Designing a nanobody against Nanoarchaeum equitans DNA primase DnaG

The target, DnaG: MAKFAPVQYKYIIKAEFEIDGIVDREDIIGAIFGQTEGLLGMELDLRELQKQGKLGRIEVEYKRVGNKTIGTITIPTSLKAVETSLIAAAIETVDRVGPAKARFRVKEIVDVRSSKREYIRNRAKELFVQLLSKTAPDIEELRRELEEAYYSKQLIEYGEEKLPAGPLVEKSDEIILVEGRADVVNLVKHGILNVLGMNGINIPKSVVELSKRKKVTLFIDGDRGGELVLRNLLAAGADIDYVAVAPPGREVEELTNKEILKALKSKIPLEQYIKNLRISINNDENKEKYKELLSKVFDTKKAIVFDEQFNIIDEKPLEEIDKLPSAYGIAIDKILDNETYAKIKGKYQLILALDSNVNAQERVITLKDIQ

The starting nanobody: EVQLVESGGGVVQPGGSLRLSCAASGFSFSSYYLYWYRQAAGIERELIAYISRGGETNYVDSVKGRFTISRDNSENTMYLQMNSLRAEDTGLYYCAAKSYTYGKNPQLYEYWGQGTLVTVSS

In silico complex, binder last:
């Protein structure tokens, strides 16, 4: 006889319901699946989770009270607390069972492995806050918000600017410096406690001062925005010792534990990172084409779009940049700023500009980059 | 093209019986909760009985024990057996079929008949 591992449930969702009518049991279960379909994305779809054995059988107990159906549902889950809380909140959105109006309310989420009252209270508080504040349309955004709320309690404030930091930032001789709060939360979540965040492009004085006293590893995203952060830090006089870079196209705030540890172990001295940037551009076989296009647009107050063979497709004055067609690339006679980027975002794979102060998703090459 | 048609109404003496029928065309009853409503002169329509897709029934107090709702999905027909009729049971009897769909375009589908007259008088 084949042996099956028993499903170990971690949590039980208990919810109450009131339905304005007499309904079939099958319609109660059908409404839960039907009205939550698509709300939490494919990986938290209730039917799919049940097929995977991660969601147990929904048990329904009810009675008729006058013209109403009143009862409870019990849903065992082997999911983590975050996902269980999201499913519980989604169940409260069920407002119709068959033709009848309905109201569902989560009574409690029980921790099967542990009856720790403090854990249950903390999770219930987080669930309640999220229900009151949720307008988020994206499950990944909701997941990040829930995780941020939970791990934010472990952060401290550093300096006069009240920067987000891990609890060991003052005690450590070495600091991991990241761009923002979301990066700090993700590193703390993964056990990196000597981390300090900044407020975007503006470089805090406390960061510059700290960088002169401690060893600093700057941990940046694997795109052009990370390079801009480094440039701003150096211009402000910060003393950066090492650079760690997220995988290409990845952000520090989204990295897994393995990716974080790999990136930090692969950090390189600042000098070497700067040399690597120059070598990468010098080895680009199209470097002379970039120079030609930038030279052609320079001091013309125009923008030029070009194909993959670097043939000019169209050109217009900068004030008409939004009227240029989508193409392989665009060259512009200005510094790439937020206003200009908003008009060309998503239309090109390559942007050539005089300089850039934008964290663009596309590859940006400036005059400084091609010298 | 979608219709509900009631039949079986008529004049009956107090204490008598009638059997109403509601037949559907253009759609199948199998997905629907089925309802009987009654409207006396000068009064809003009132729900008097309904039956779920699975056969669960519900009645208002004034007709409990006297009326029996049933459905035959294979004949696409619903019935109301009315016994021990009273003068206050006089009115226009409507059938309705309701179904709620989930998904991208959640919607309550409702179909109504035109009614059949029941008169209970001496």
């Amino acid at each position: 006889m084949a042996k099956f591992a028993p499903v170990q449930y971690k949590y039980i969702i208990k919810a109450e319901f009131e339905i304005d009518g007499i309904v079939d049991r099958e319609d109660i279960i059908g409404a839960i699946f039907g009205q939550t379909e698509g709300l939490l994305g494919m990986e938290l779809d209730l039917r799919e989770l049940q097929k995977q054995g991660k969601l147990g059988r929904i048990e329904v107990e009810y009675k008729r009270v006058g013209n109403k159906t009143i009862g409870t549902i019990t849903i065992p889950t082997s999911l983590k607390a975050v996902e269980t809380s999201l499913i519980a909140a989604a169940i409260e959105t069920v407002d119709r069972v068959g033709p009848a109006k309905a109201r569902f309310r989560v009574k409690e989420i029980v921790d099967v492995r542990s009856s720790k009252r403090e854990y249950i209270r903390n999770r219930a508080k987080e669930l309640f806050v999220q229900l009151l504040s949720k307008t988020a349309p994206d499950i990944e955004e909701l997941r990040r918000e829930l995780e941020e709320a939970y791990y934010s309690k472990q952060l401290i404030e550093y300096g006069e600017e009240k920067l987000p930091a891990g609890p060991l930032v003052e005690k450590s001789d070495e600091i991991i410096l990241v761009e923002g709060r979301a990066d700090v939360v993700n590193l703390v979540k993964h056990g990196i406690l000597n981390v300090l965040g900044m407020n975007g492009i503006n470089i805090p004085k406390s960061v510059v001062e700290l960088s002169k006293r401690k060893k600093v590893t700057l941990f940046i995203d694997g795109d052009r925005g990370g390079e801009l952060v480094l440039r701003n830090l150096l211009a402000a006089g910060a003393d950066i010792d090492y650079v760690a870079v997220a995988p290409p196209g990845r952000e520090v705030e989204e990295l897994t534990n393995k990716e974080i540890l790999k990136a930090l172990k692969s950090k390189i001295p600042l000098e070497q990172y700067i040399k690597n940037l120059r070598i990468s551009i010098n080895n680009d076989e199209n470097k002379e084409k970039y120079k030609e296009l930038l030279s052609k647009v320079f001091d013309t107050k125009k923008a030029i779009v070009f194909d993959e063979q670097f043939n000019i497709i169209d050109e217009k004055p900068l004030e008409e940049i939004d009227k240029l067609p989508s193409a392989y690339g665009i060259a512009i006679d200005k510094i790439l700023d937020n206003e200009t980027y908003a008009k060309i975002k998503g239309k090109y794979q390559l942007i050539l500009a005089l300089d850039s102060n934008v964290n663009a998703q596309e590859r940006v090459i400036t005059l400084k980059d091609i010298q | 093209e979608v219709q509900l048609v009631e039949s079986g109404g008529g004049v009956v003496q107090p204490g008598g019986s009638l059997r109403l029928s509601c037949a559907a065309s253009g759609f199948s009853f199998s997905s629907y909760y089925l309802y009987w409503y009654r409207q006396a002169a000068g009064i809003e329509r009132e729900l008097i009985a309904y039956i779920s897709r699975g056969g669960e029934t519900n009645y208002v107090d004034s007709v409990k024990g006297r009326f029996t709702i049933s459905r035959d999905n294979s004949e696409n027909t619903m019935y109301l057996q009315m016994n021990s009729l009273r003068a206050e049971d006089t009115g226009l009897y409507y059938c309705a079929a309701k179904s709620y769909t989930y998904g991208k375009n959640p919607q309550l589908y409702e179909y109504w008949g035109q009614g059949t007259l029941v008169t209970v008088s001496s």

Every structure and outcome here is a computed prediction, and none has been measured in a lab.

1. What does Y50->S + L108->W do to the starting nanobody? The modelled interface deteriorates, so the start remains the baseline, the best design so far. In the binder's CDR2 loop, Y50 rests against target I22 and hydrogen-bonds to its backbone, while serine makes no lasting contact. In CDR3, W108 keeps leucine's contact with target P99 and adds target R96. The pose also shifts, and neither swap can be blamed alone.

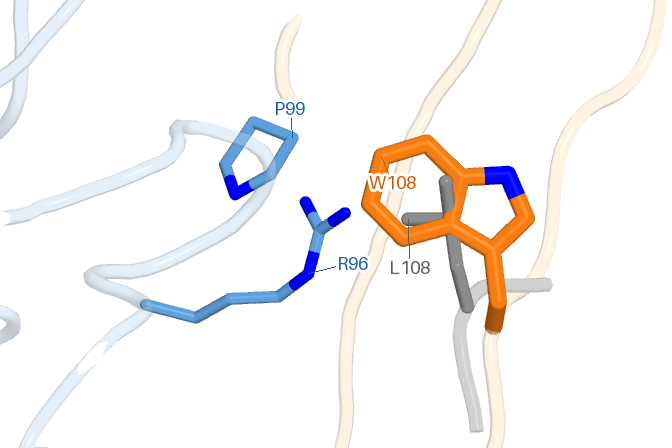
L108->W beside target R96 and P99, with the old side chain gray, the new one orange and target residues blue. Here and below, any dashes link polar atoms that lie close in one sampled model; only those that persist from model to model count as bonds in the text.

2. How does Y50->T fare on its own? It is expected to enhance affinity and joins the baseline. Threonine gives up tyrosine's hydrogen bond and only grazes target I22 and N67. The nanobody shifts, and its N58 trades a hydrogen bond to target N67 for one to the backbone of target G66. The smaller side chain may let the loop settle more comfortably.

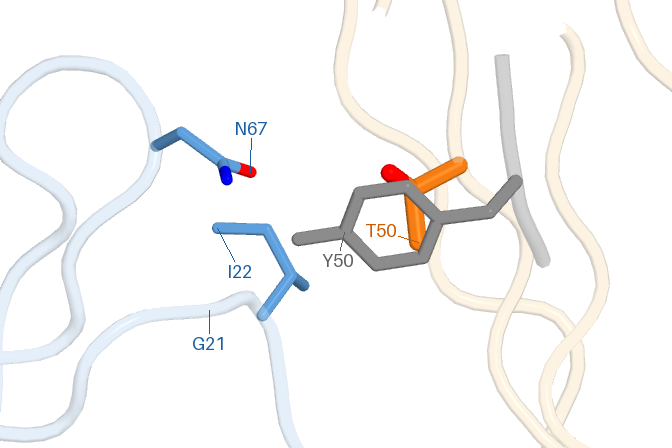
Y50->T with target G21, I22 and N67.

3. What comes of T50->S + G54->S? The pair is predicted to be neutral, and the baseline stays. Binder S54 keeps glycine's backbone hydrogen bond to target D24 and adds one through its hydroxyl, while S50 just brushes target I22. The pose moves and binder N58 regains its bond to target N67, yet the added bonds bring no net gain.

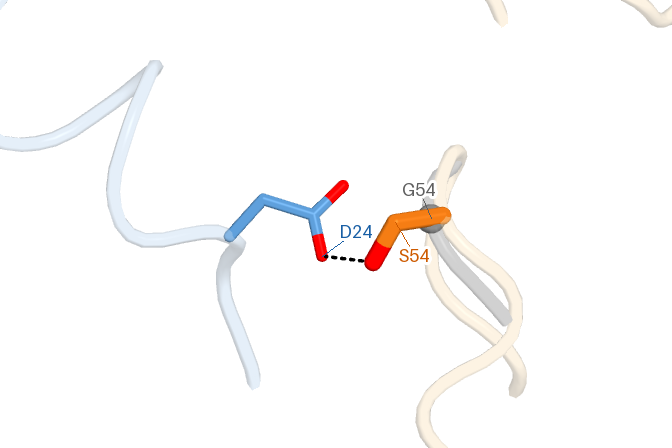
G54->S at target D24, with the old binder laid onto the new pose.

4. What about T50->S + T57->E? This design is computed to be slightly unfavorable and is dropped. Serine loses threonine's faint contact with target I22 and N67, and binder position 57 has no stable partner before or after. Binder E56 now leans on target I22, but binder N58 loses its bond to the target G66 backbone, which may explain the small cost.

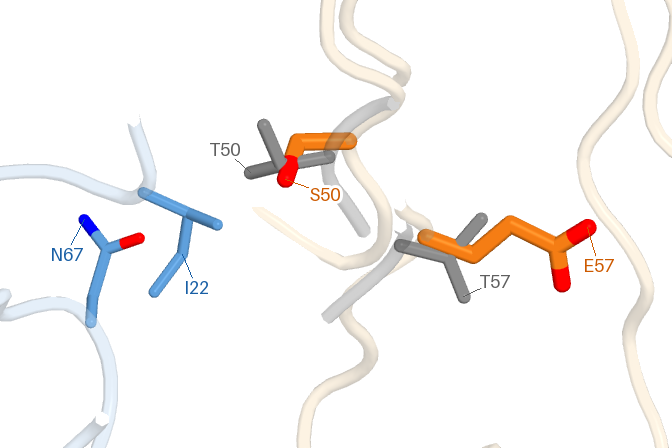
T50->S + T57->E with target I22 and N67.

5. How does the interface respond to N58->Y + L108->E? It improves slightly in the model, and both swaps enter the baseline. Binder Y58 gives up asparagine's hydrogen bond but spreads its larger side chain across target I22, G66 and N67. At binder position 108, a nonpolar contact with target P99 gives way to a salt bridge with positively charged target R96. Either change could supply the gain.

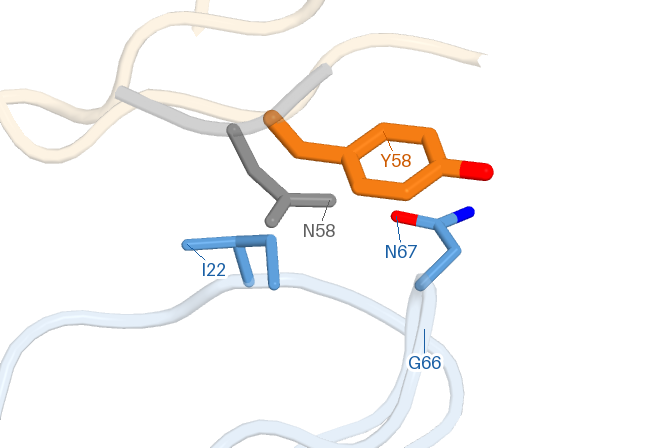
N58->Y with target I22, G66 and N67.

6. Where does T50->R + S52->T + E108->L lead? It is expected to reduce affinity sharply, and the baseline holds. Binder R50 lies against target I22 and hydrogen-bonds to target N67, while T52 adds packing against target I22, V23 and D24. Binder L108 returns to target P99 at the expense of the R96 salt bridge. That loss, the renewed bulk at position 50, or both may outweigh the new contacts.

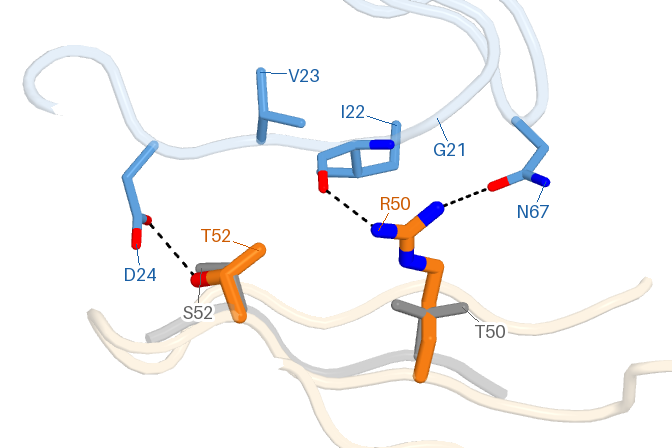
S52->T + T50->R with target G21, I22, V23, D24 and N67.

7. What happens with T50->M + Y58->N + E108->L? The combination is predicted to be deleterious and is set aside. Binder M50 presses on target I22, N58 hydrogen-bonds to target G66 and N67, and L108 again exchanges the salt bridge for contact with target P99. This amounts to design 2 with methionine at position 50. Since the reversions undo only a slight gain, methionine probably adds a cost of its own.

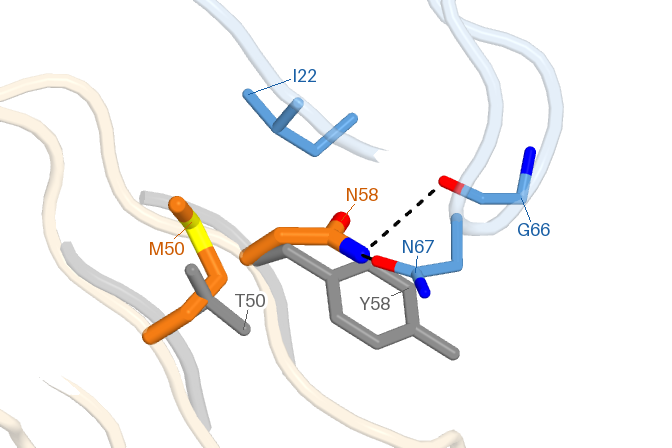
Y58->N + T50->M with target I22, G66 and N67.

8. What is the effect of T101->R alone? The modelled interface is about as good as before, so the swap is not kept. Neither side chain at this CDR3 position holds a contact with the target. Elsewhere, binder S30 gains a hydrogen bond to target N282, while binder R53 comes near target K275, another positive charge. These effects may offset each other.

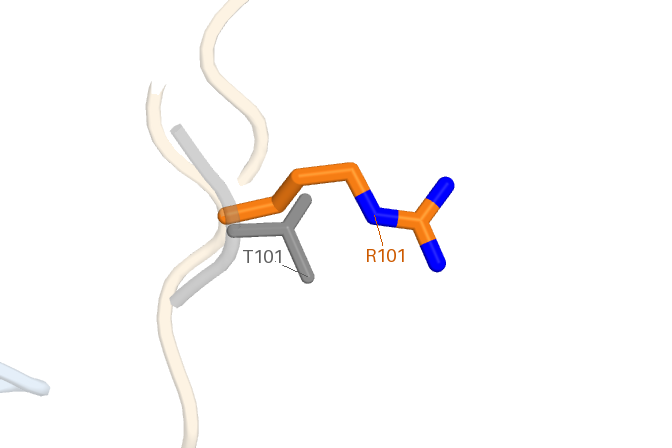
T101->R, with the old binder laid onto the new pose and no target residue close enough to draw.

9. How does S52->T + E56->Q + T101->R turn out? It is computed to be slightly favorable, and all three swaps pass into the baseline. Binder T52 keeps serine's hydrogen bond to target D24 and, with its extra methyl group, nestles against target I22, V23 and D24. Binder Q56 replaces a salt bridge to target R64 with a hydrogen bond and packing. Binder R101 finds no partner, and Y100 loses contact with target G98. The snugger fit of T52 is a plausible source of the gain, though this design does not isolate it.

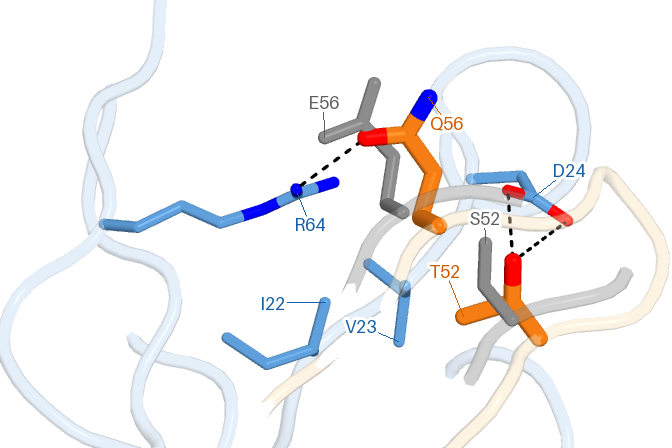
E56->Q + S52->T with target I22, V23, D24 and R64.

10. What does S28->T + Q56->E bring? Predicted affinity is essentially unchanged, and neither swap is adopted. Binder position 28, in CDR1, stays out of the interface. Binder E56 restores the salt bridge to target R64 but sits near negatively charged target D24, so attraction and repulsion may cancel. New contacts elsewhere, including a backbone hydrogen bond between binder G103 and target G34, do not tip the balance.

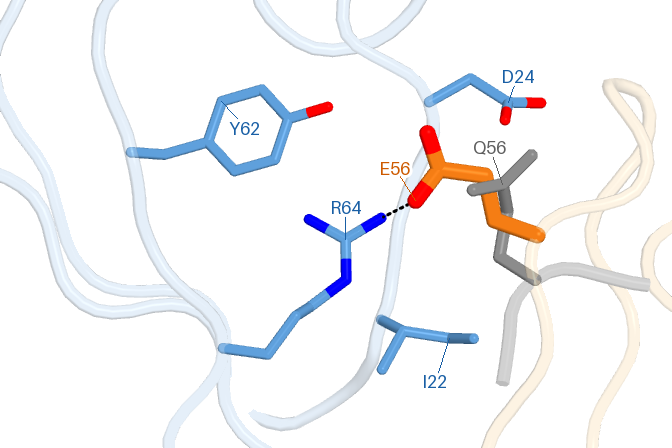
Q56->E with target I22, D24, Y62 and R64.

11. What follows from Y33->M + S99->W? The modelled interface deteriorates severely, and the design is discarded. In the baseline, binder Y33 in CDR1 lies against target V23, D27 and P99 and hydrogen-bonds to D27 and the D24 backbone, while binder S99 only skims target P99. The new design cannot be placed reliably, so its contacts are unknown. Losing tyrosine's ring and hydroxyl is a likely cause, but the bulky tryptophan could also interfere.

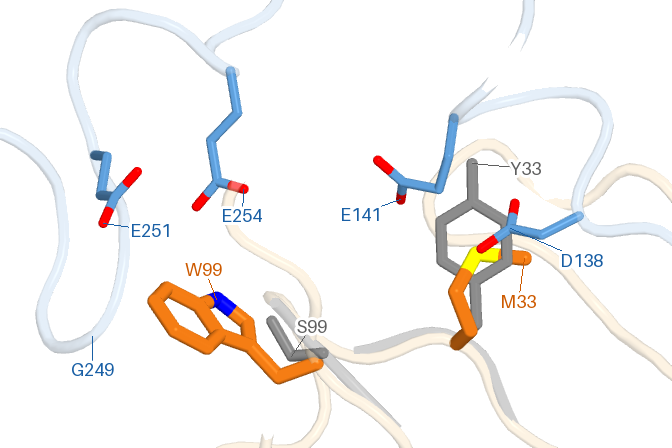
Y33->M + S99->W with target D138, E141, G249, E251 and E254, the old binder laid onto the new pose.

12. How does T50->S + E110->D compare with the baseline? It comes out level in the prediction and is not carried forward. Neither binder position engages the target consistently, before or after. Serine thus seems an acceptable substitute for threonine at position 50 in this setting.

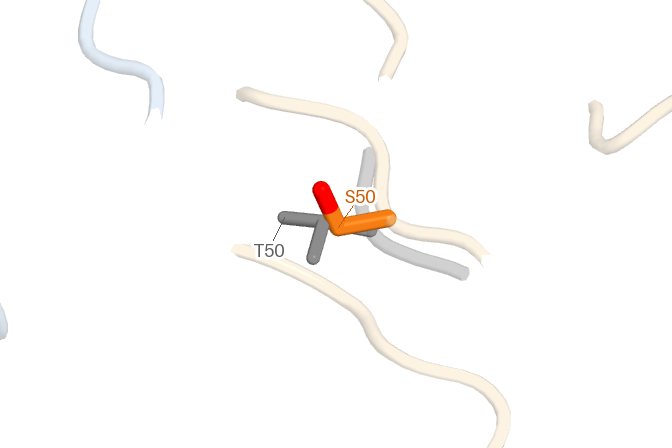
T50->S, with no target residue close enough to draw.

13. What does G54->S do by itself? It is predicted to be neutral, and glycine stays. As in design 3, serine adds a side-chain hydrogen bond to target D24. Binder Y100 regains target G98, but binder Q56 loses its hydrogen bond to target R64, so the result may be an even trade.

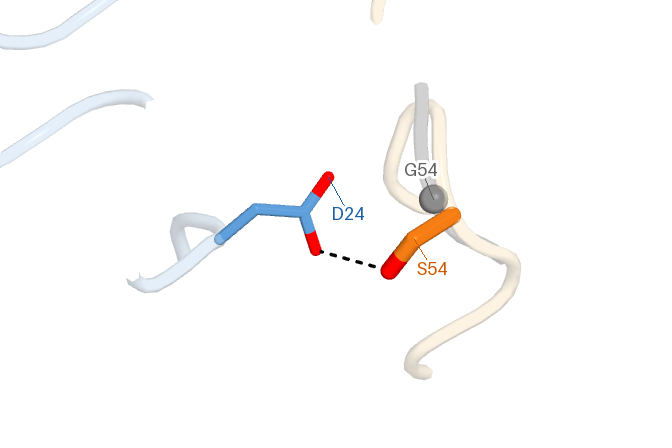
G54->S with target D24.

14. And Q56->E on its own? Affinity is expected to stay about the same, and the baseline keeps glutamine. Binder E56 still lies along target R64, with a salt bridge in place of the hydrogen bond, and binder Y100 again meets target G98. With the swaps at 56 and 101 each neutral alone, S52->T is the likeliest contributor in design 9.

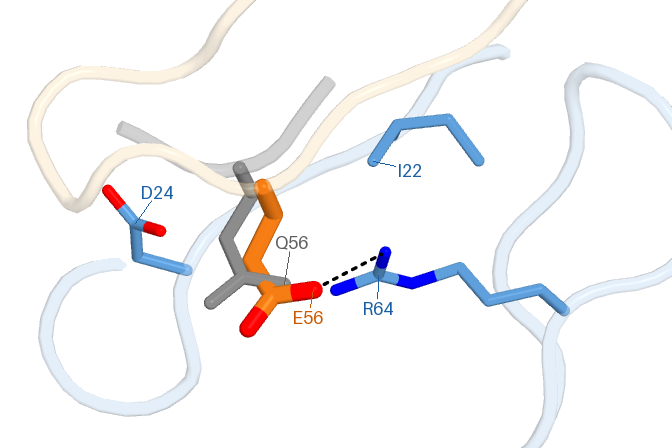
Q56->E with target I22, D24 and R64.

The best overall is design 9, which carries Y50->T + S52->T + E56->Q + N58->Y + T101->R + L108->E. Its interface is modelled with confidence and is predicted to be far better than the starting one.

Its sequence: EVQLVESGGGVVQPGGSLRLSCAASGFSFSSYYLYWYRQAAGIERELIATITRGGQTYYVDSVKGRFTISRDNSENTMYLQMNSLRAEDTGLYYCAAKSYRYGKNPQEYEYWGQGTLVTVSS

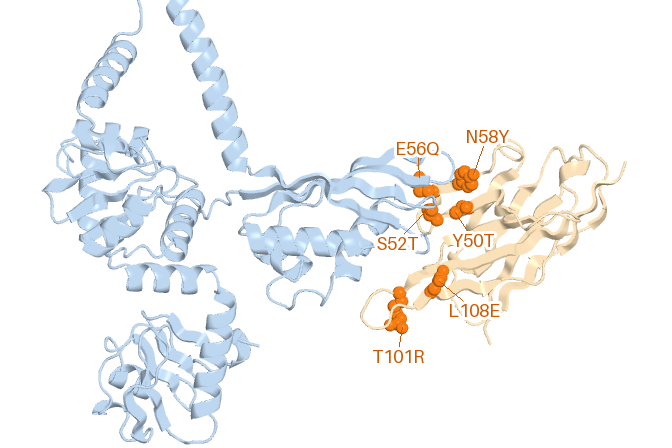
The whole final complex, with the target pale blue, the binder pale orange and side chains that differ from the start as orange spheres.

So what does DnaG want from a binder? The predictions favor a close fit around target I22, V23, D24 and D27. Binder Y33 supplies a ring for packing and a hydroxyl for hydrogen bonding, and T52 combines both roles in a compact side chain. The backbones of binder R53 and G54 hold target D24, while R53's positive charge pairs with target D27. Nearby, either glutamine or glutamate at binder position 56 suits target R64.

Tyrosine at binder position 58, covering target I22, G66 and N67, is modestly favored together with glutamate at 108, facing target R96. In CDR3, K98 meets target P99, Y100 meets target R96, and Y102 lies on the target helix at A31, G34 and Q35 while hydrogen-bonding to the target G98 backbone. These three binder residues, like R53, are never varied, so their alternatives are untested.

The predictions also favor keeping binder position 50 small, with threonine the best supported choice. They argue against tyrosine there, probably against arginine and methionine too, and strongly against replacing Y33 with methionine while placing tryptophan at 99. Extra contacts alone are a poor guide: an added hydrogen bond at binder position 54 brings no computed benefit, whereas trimming Y50 to threonine improves the modelled interface.